# Fitting a nanobody to a mixed aromatic and acidic surface

How can a binder cover exposed aromatic rings while satisfying the charged groups beside them? Rings favor burial, whereas carboxylates are costly to take out of water without a polar partner. This site on a DUF4352 domain-containing protein from Peribacillus presents both.

Target sequence: MNETLNVGLIEVNIKEMKVMHATPDYSMIDFFHGYTHDEDFDIVKVNVEIKNNSDKKIKFSPVAFLETDRGEHLTWEDEIYLEELTGEIEGNSSKSGNIGFILNDGNIKGISVMSSDAVNDEGKVLAKGKSAEVAF

Starting nanobody (VHH): QVQLVESGGGLVQAGGSLRLSCAASGSISDYFATGWYRQAPGKQRELVAAIYSTGYIKYADSVKGRFTLSRDNAKNTVYLQMNSLKPEDTAVYYCNVKNFAAYWGQGTQVTVSS

Numbering runs sequentially along each chain rather than by an antibody scheme. Initially, binder Phe32 in CDR1 and Tyr52 and Thr54 in CDR2 gather around target Phe65, while binder Tyr56 meets target His73. Binder Lys58 and Lys98 pair with target Asp78 and Glu77, respectively, and binder Phe100 in CDR3 covers a patch around target Phe60.

Every structure here, and every gain or loss in binding, is a computed estimate rather than a measurement. Each candidate is built from and compared with the incumbent, the best design so far.

## p.Phe32Ala + p.Phe100Val

What does p.Phe32Ala + p.Phe100Val do to the strength of the complex? It is predicted to weaken it. In the incumbent, binder Phe32 rests on target Phe65 and Trp76, and binder Phe100 spans a patch including target Lys59, Phe60 and Val119. With smaller side chains, no reliable pose emerges. Lost nonpolar surface is a likely cause, though neither substitution is isolated.

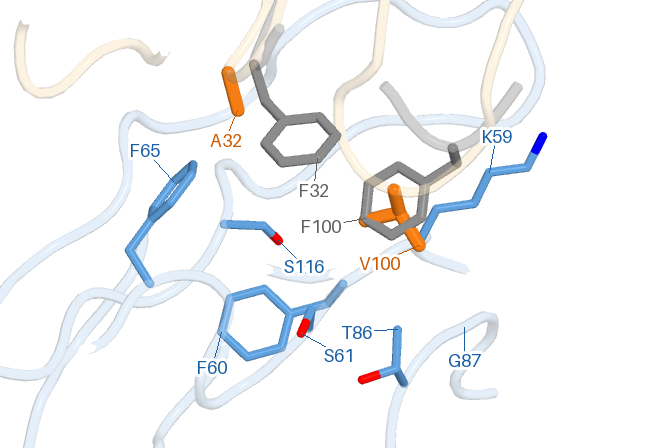
The p.Phe32Ala + p.Phe100Val sites near target Phe60 and Phe65, with old side chains gray, new ones orange and target residues blue. Each close-up shows one of several predicted models, with close polar atoms joined by dashes; the text goes by what most predictions agree on, which may be fewer bonds.

## p.Tyr52Ile

Does p.Tyr52Ile leave affinity intact? No, predicted affinity drops. Binder Tyr52 lies against target Phe65 and Thr75 and hydrogen-bonds to Glu77. Isoleucine is hydrophobic but offers neither a flat ring nor a hydroxyl, which may explain why the candidate cannot be placed with confidence.

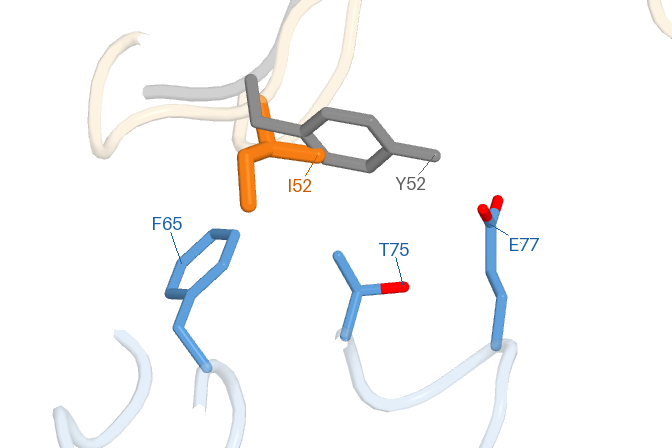
The p.Tyr52Ile variant laid onto the incumbent's pose, beside target Phe65, Thr75 and Glu77.

## p.Phe32Arg + p.Tyr52Leu

Does p.Phe32Arg + p.Tyr52Leu help or hurt? It hurts modelled binding. Two binder rings that touch target Phe65 disappear, and the pose becomes uncertain. Arginine may also pay for bringing a charge into a nonpolar patch.

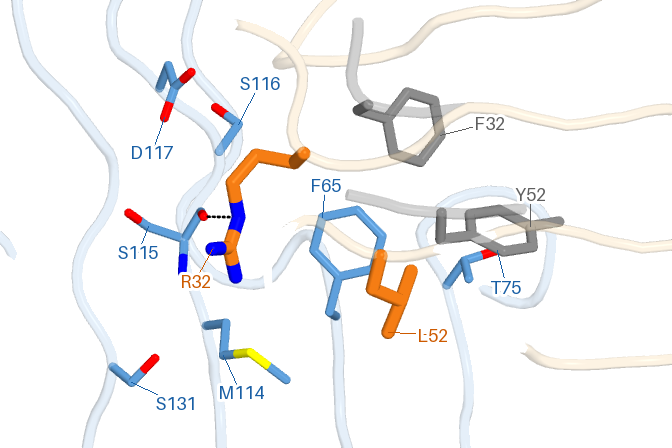
The p.Phe32Arg + p.Tyr52Leu sites with target Phe65, Thr75 and Asp117.

## p.Lys58Leu + p.Phe100Pro

Does p.Lys58Leu + p.Phe100Pro strengthen binding? No, predicted binding gets far weaker. Leucine cannot reproduce binder Lys58's salt bridge to target Asp78, while proline removes the broad ring of binder Phe100 and constrains the CDR3 backbone. Either could account for the lack of a dependable pose.

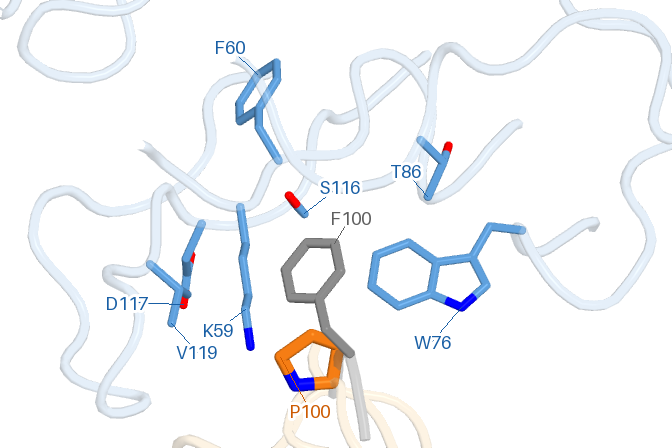
The p.Phe100Pro site, laid onto the incumbent's pose, near target Lys59, Phe60 and Val119.

## p.Phe32Leu + p.Ser53Asp

What does p.Phe32Leu + p.Ser53Asp do to the complex? It is expected to weaken it. The binder loses a ring against target Phe65 and Trp76, and gains a carboxylate where its Ser53 only grazes target Phe65. Both are plausible costs, but the new contacts are too uncertain to interpret.

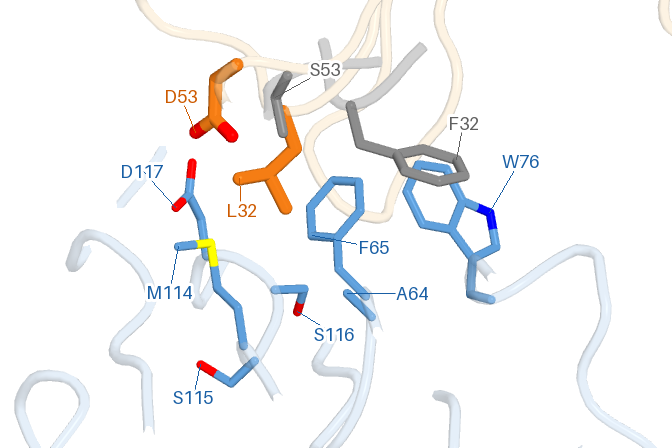
The p.Phe32Leu + p.Ser53Asp sites with target Phe65, Trp76 and Ser116.

## p.Lys58Arg

Does p.Lys58Arg leave affinity unchanged? No, predicted affinity actually rises greatly. Binder Arg58 keeps the salt bridge to target Asp78 and adds a hydrogen bond to the backbone of target His73. Its broad guanidinium group probably serves two partners more easily than lysine's single amine.

Elsewhere, binder Phe32 gains contact with target Thr75, and binder Tyr52 loses its hydrogen bond to target Glu77, suggesting that this bond is dispensable. The candidate becomes the incumbent.

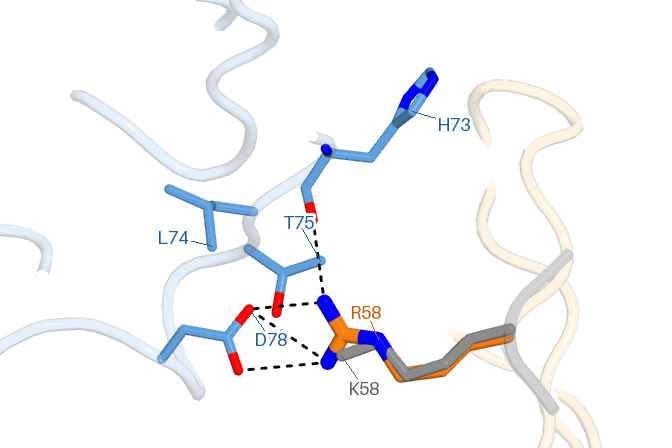
The p.Lys58Arg site with target His73, Thr75 and Asp78.

## p.Phe32Asp + p.Tyr56Lys

Does p.Phe32Asp + p.Tyr56Lys help or hurt? It hurts predicted binding badly. Binder Phe32 sits against target Phe65, Thr75, Trp76 and Glu77, so aspartate there could suffer both burial and repulsion. Lysine meanwhile replaces the ring resting on target His73. No trustworthy pose remains, and the two effects cannot be separated.

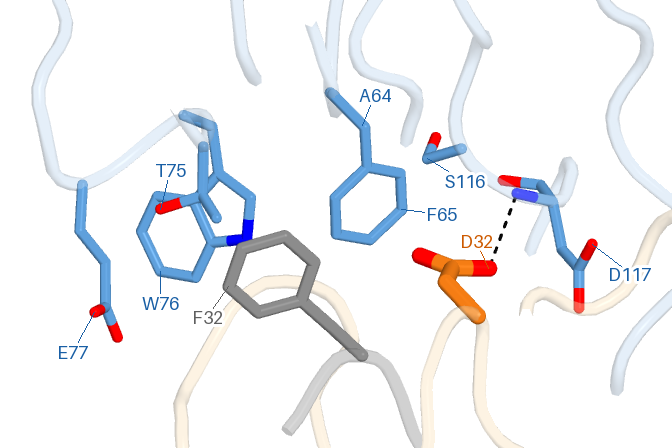
The p.Phe32Asp site with target Phe65, Trp76 and Glu77.

## p.Asp30Pro + p.Tyr56Trp

Does p.Asp30Pro + p.Tyr56Trp strengthen binding? Yes, it is predicted to. Binder Trp56 leans on target His73 as tyrosine does, but offers a larger face. Binder Asp30 only brushes target Asp117, Val125 and Lys128, and proline keeps just the first of these faint contacts. Better ring coverage, a stiffer CDR1 or less repulsion could contribute, but the contacts do not decide. Both substitutions carry forward.

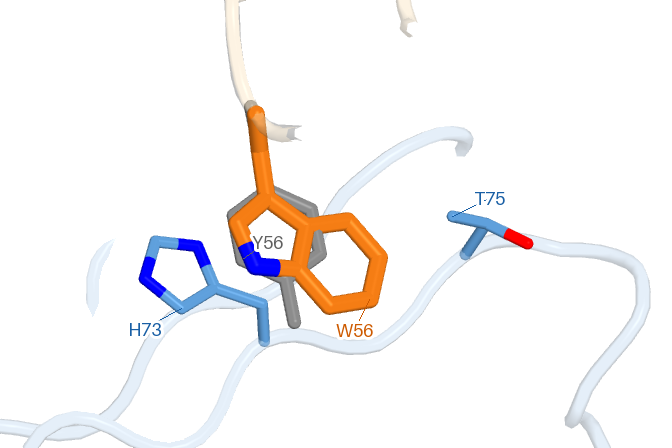
The p.Tyr56Trp site with target His73 and Thr75.

## p.Phe32Met + p.Ile57Thr

What does p.Phe32Met + p.Ile57Thr do to the strength of the complex? It strengthens it in the prediction. Binder Met32 keeps target Trp76 and reaches Ser116, giving up Phe65, Thr75 and Glu77. Binder residue 57 makes no persistent target contact in either form.

Binder Tyr52 gains target Trp76 and binder Trp56 gains target Phe65 and Glu67, while binder Phe100 releases target Trp76 and Gly87. Flexible methionine may let the rings settle differently, though threonine could act indirectly. Both substitutions join the incumbent.

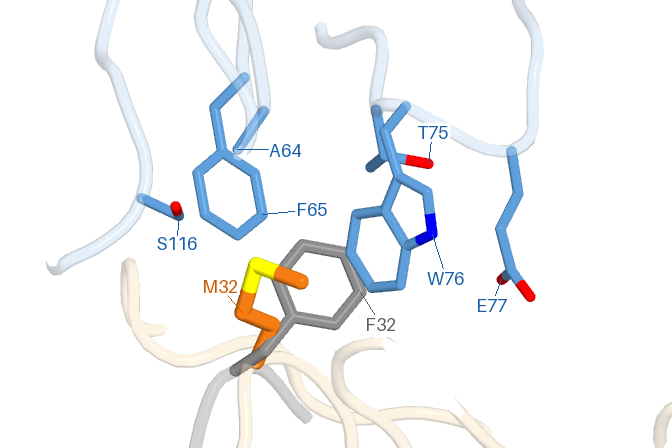
The p.Phe32Met site with target Phe65, Trp76 and Ser116.

## p.Tyr52Met + p.Ser53Pro

Does p.Tyr52Met + p.Ser53Pro leave affinity intact? No, computed affinity falls sharply. Binder Tyr52 now covers target Phe65, Thr75 and Trp76. Methionine may fit that surface poorly, and proline next door may distort CDR2. The candidate has no well-defined pose.

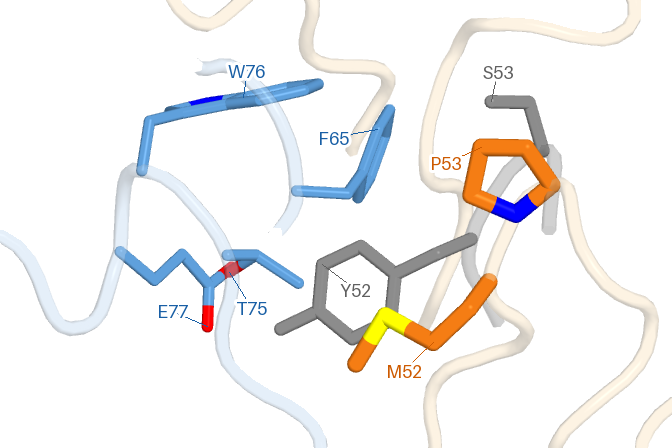
The p.Tyr52Met + p.Ser53Pro sites with target Phe65, Thr75 and Trp76.

## p.Trp56Tyr

Does p.Trp56Tyr help or hurt? It hurts predicted binding. In the incumbent, binder Trp56 touches target Phe65, Glu67, His73 and Met114, and hydrogen-bonds to that histidine. Tyrosine retains only the packing against target His73. This reversal isolates tryptophan's value, which probably comes from the indole's greater reach.

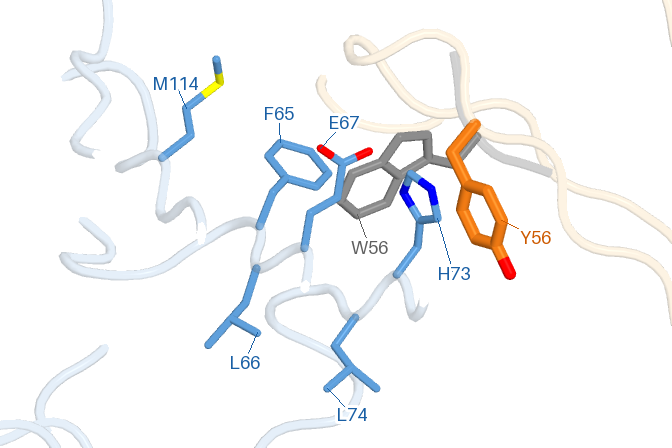
The p.Trp56Tyr site with target Phe65, Glu67, His73 and Met114.

## p.Met32Val + p.Lys98Phe

Does p.Met32Val + p.Lys98Phe strengthen binding? No, modelled binding gets much weaker. Binder residue 32 exchanges target Trp76 and Ser116 for Phe65, and binder residue 98 trades its salt bridge to target Glu77 for packing on Trp76.

Binder Tyr52 now touches and hydrogen-bonds to target Glu77, and binder Trp56 reaches target Thr75. These gains apparently cannot repay the loss of the charge pair, methionine's fit, or both.

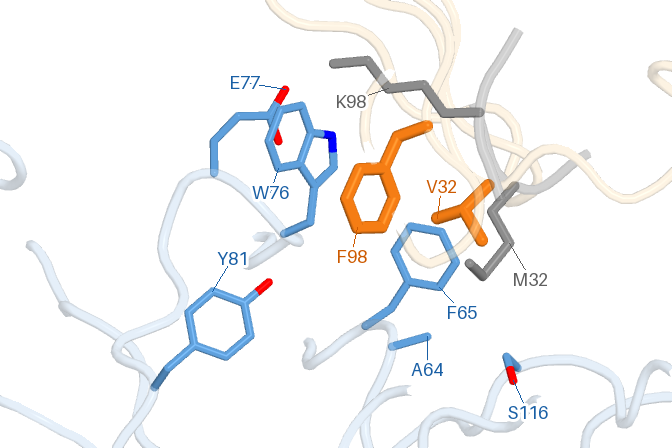
The p.Met32Val + p.Lys98Phe sites with target Phe65, Trp76 and Glu77.

## p.Tyr52Val + p.Ser53Ala

What does p.Tyr52Val + p.Ser53Ala do to the complex? It is predicted to weaken it greatly. Valine is probably too short to replace binder Tyr52 across target Phe65, Thr75 and Trp76, and no convincing pose forms. This fits the other replacements of that tyrosine, although alanine may contribute.

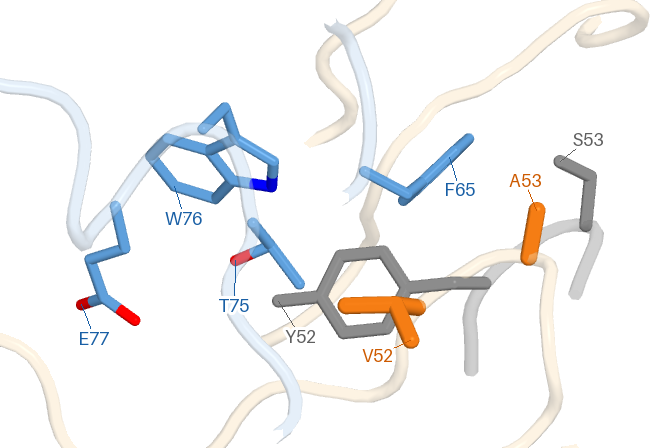
The p.Tyr52Val + p.Ser53Ala sites with target Phe65, Thr75 and Trp76.

## p.Trp56Tyr + p.Lys98Gly

Does p.Trp56Tyr + p.Lys98Gly leave affinity intact? No, expected affinity drops steeply. The binder gives up both its indole over target His73 and its charged partner for target Glu77, leaving the pose unresolved. Since p.Trp56Tyr alone costs less, binder Lys98 appears to matter, probably through its salt bridge, though glycine may also loosen CDR3.

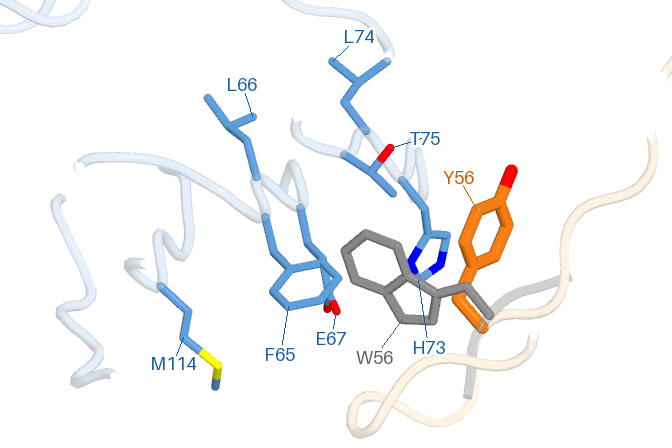
The p.Trp56Tyr site with target Phe65, His73 and Thr75.

## p.Ser53Asp

Does p.Ser53Asp help or hurt? It hurts predicted binding. Binder Ser53 merely skims target Phe65, whereas aspartate presses against it. The closer contact probably strips water from a carboxylate without supplying a polar partner. The same cost may affect the earlier candidate containing this substitution.

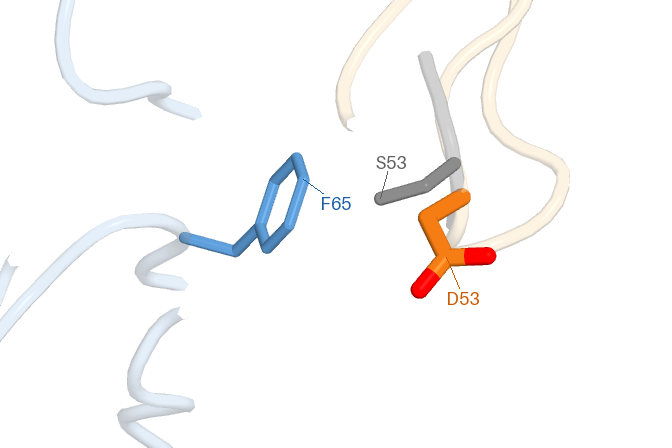
The p.Ser53Asp site beside target Phe65.

## The resulting design

The best design carries p.Asp30Pro + p.Phe32Met + p.Tyr56Trp + p.Ile57Thr + p.Lys58Arg. It is predicted to bind far better than the starting nanobody, with a confidently modelled interface.

Final sequence: QVQLVESGGGLVQAGGSLRLSCAASGSISPYMATGWYRQAPGKQRELVAAIYSTGWTRYADSVKGRFTLSRDNAKNTVYLQMNSLKPEDTAVYYCNVKNFAAYWGQGTQVTVSS

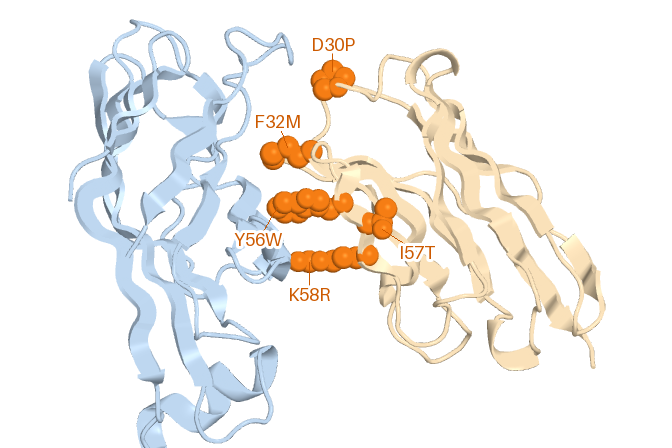
The whole final complex, with the target pale blue, the binder pale orange and side chains that differ from the start as orange spheres.

## What this target wants

The predictions favor an aromatic CDR2 supported by positive charges. Binder Tyr52 covers target Phe65, Thr75 and Trp76, while binder Trp56 stretches from target His73 to Met114. Binder Arg58, the clearest single gain, joins target Asp78 and the His73 backbone, and binder Lys98 pairs with target Glu77.

Flexible, nonpolar methionine appears to suit binder position 32, and a broad ring at binder position 100 covers the patch around target Phe60, though neither position is varied alone. Binder Pro30 and Thr57 have no separately established benefit.

The predictions disfavor aliphatic replacements for binder Tyr52, aspartate at binder position 53, and combinations that put a charge at binder position 32 or remove either salt bridge. Added contact seems to pay only when its chemistry matches the surface it covers.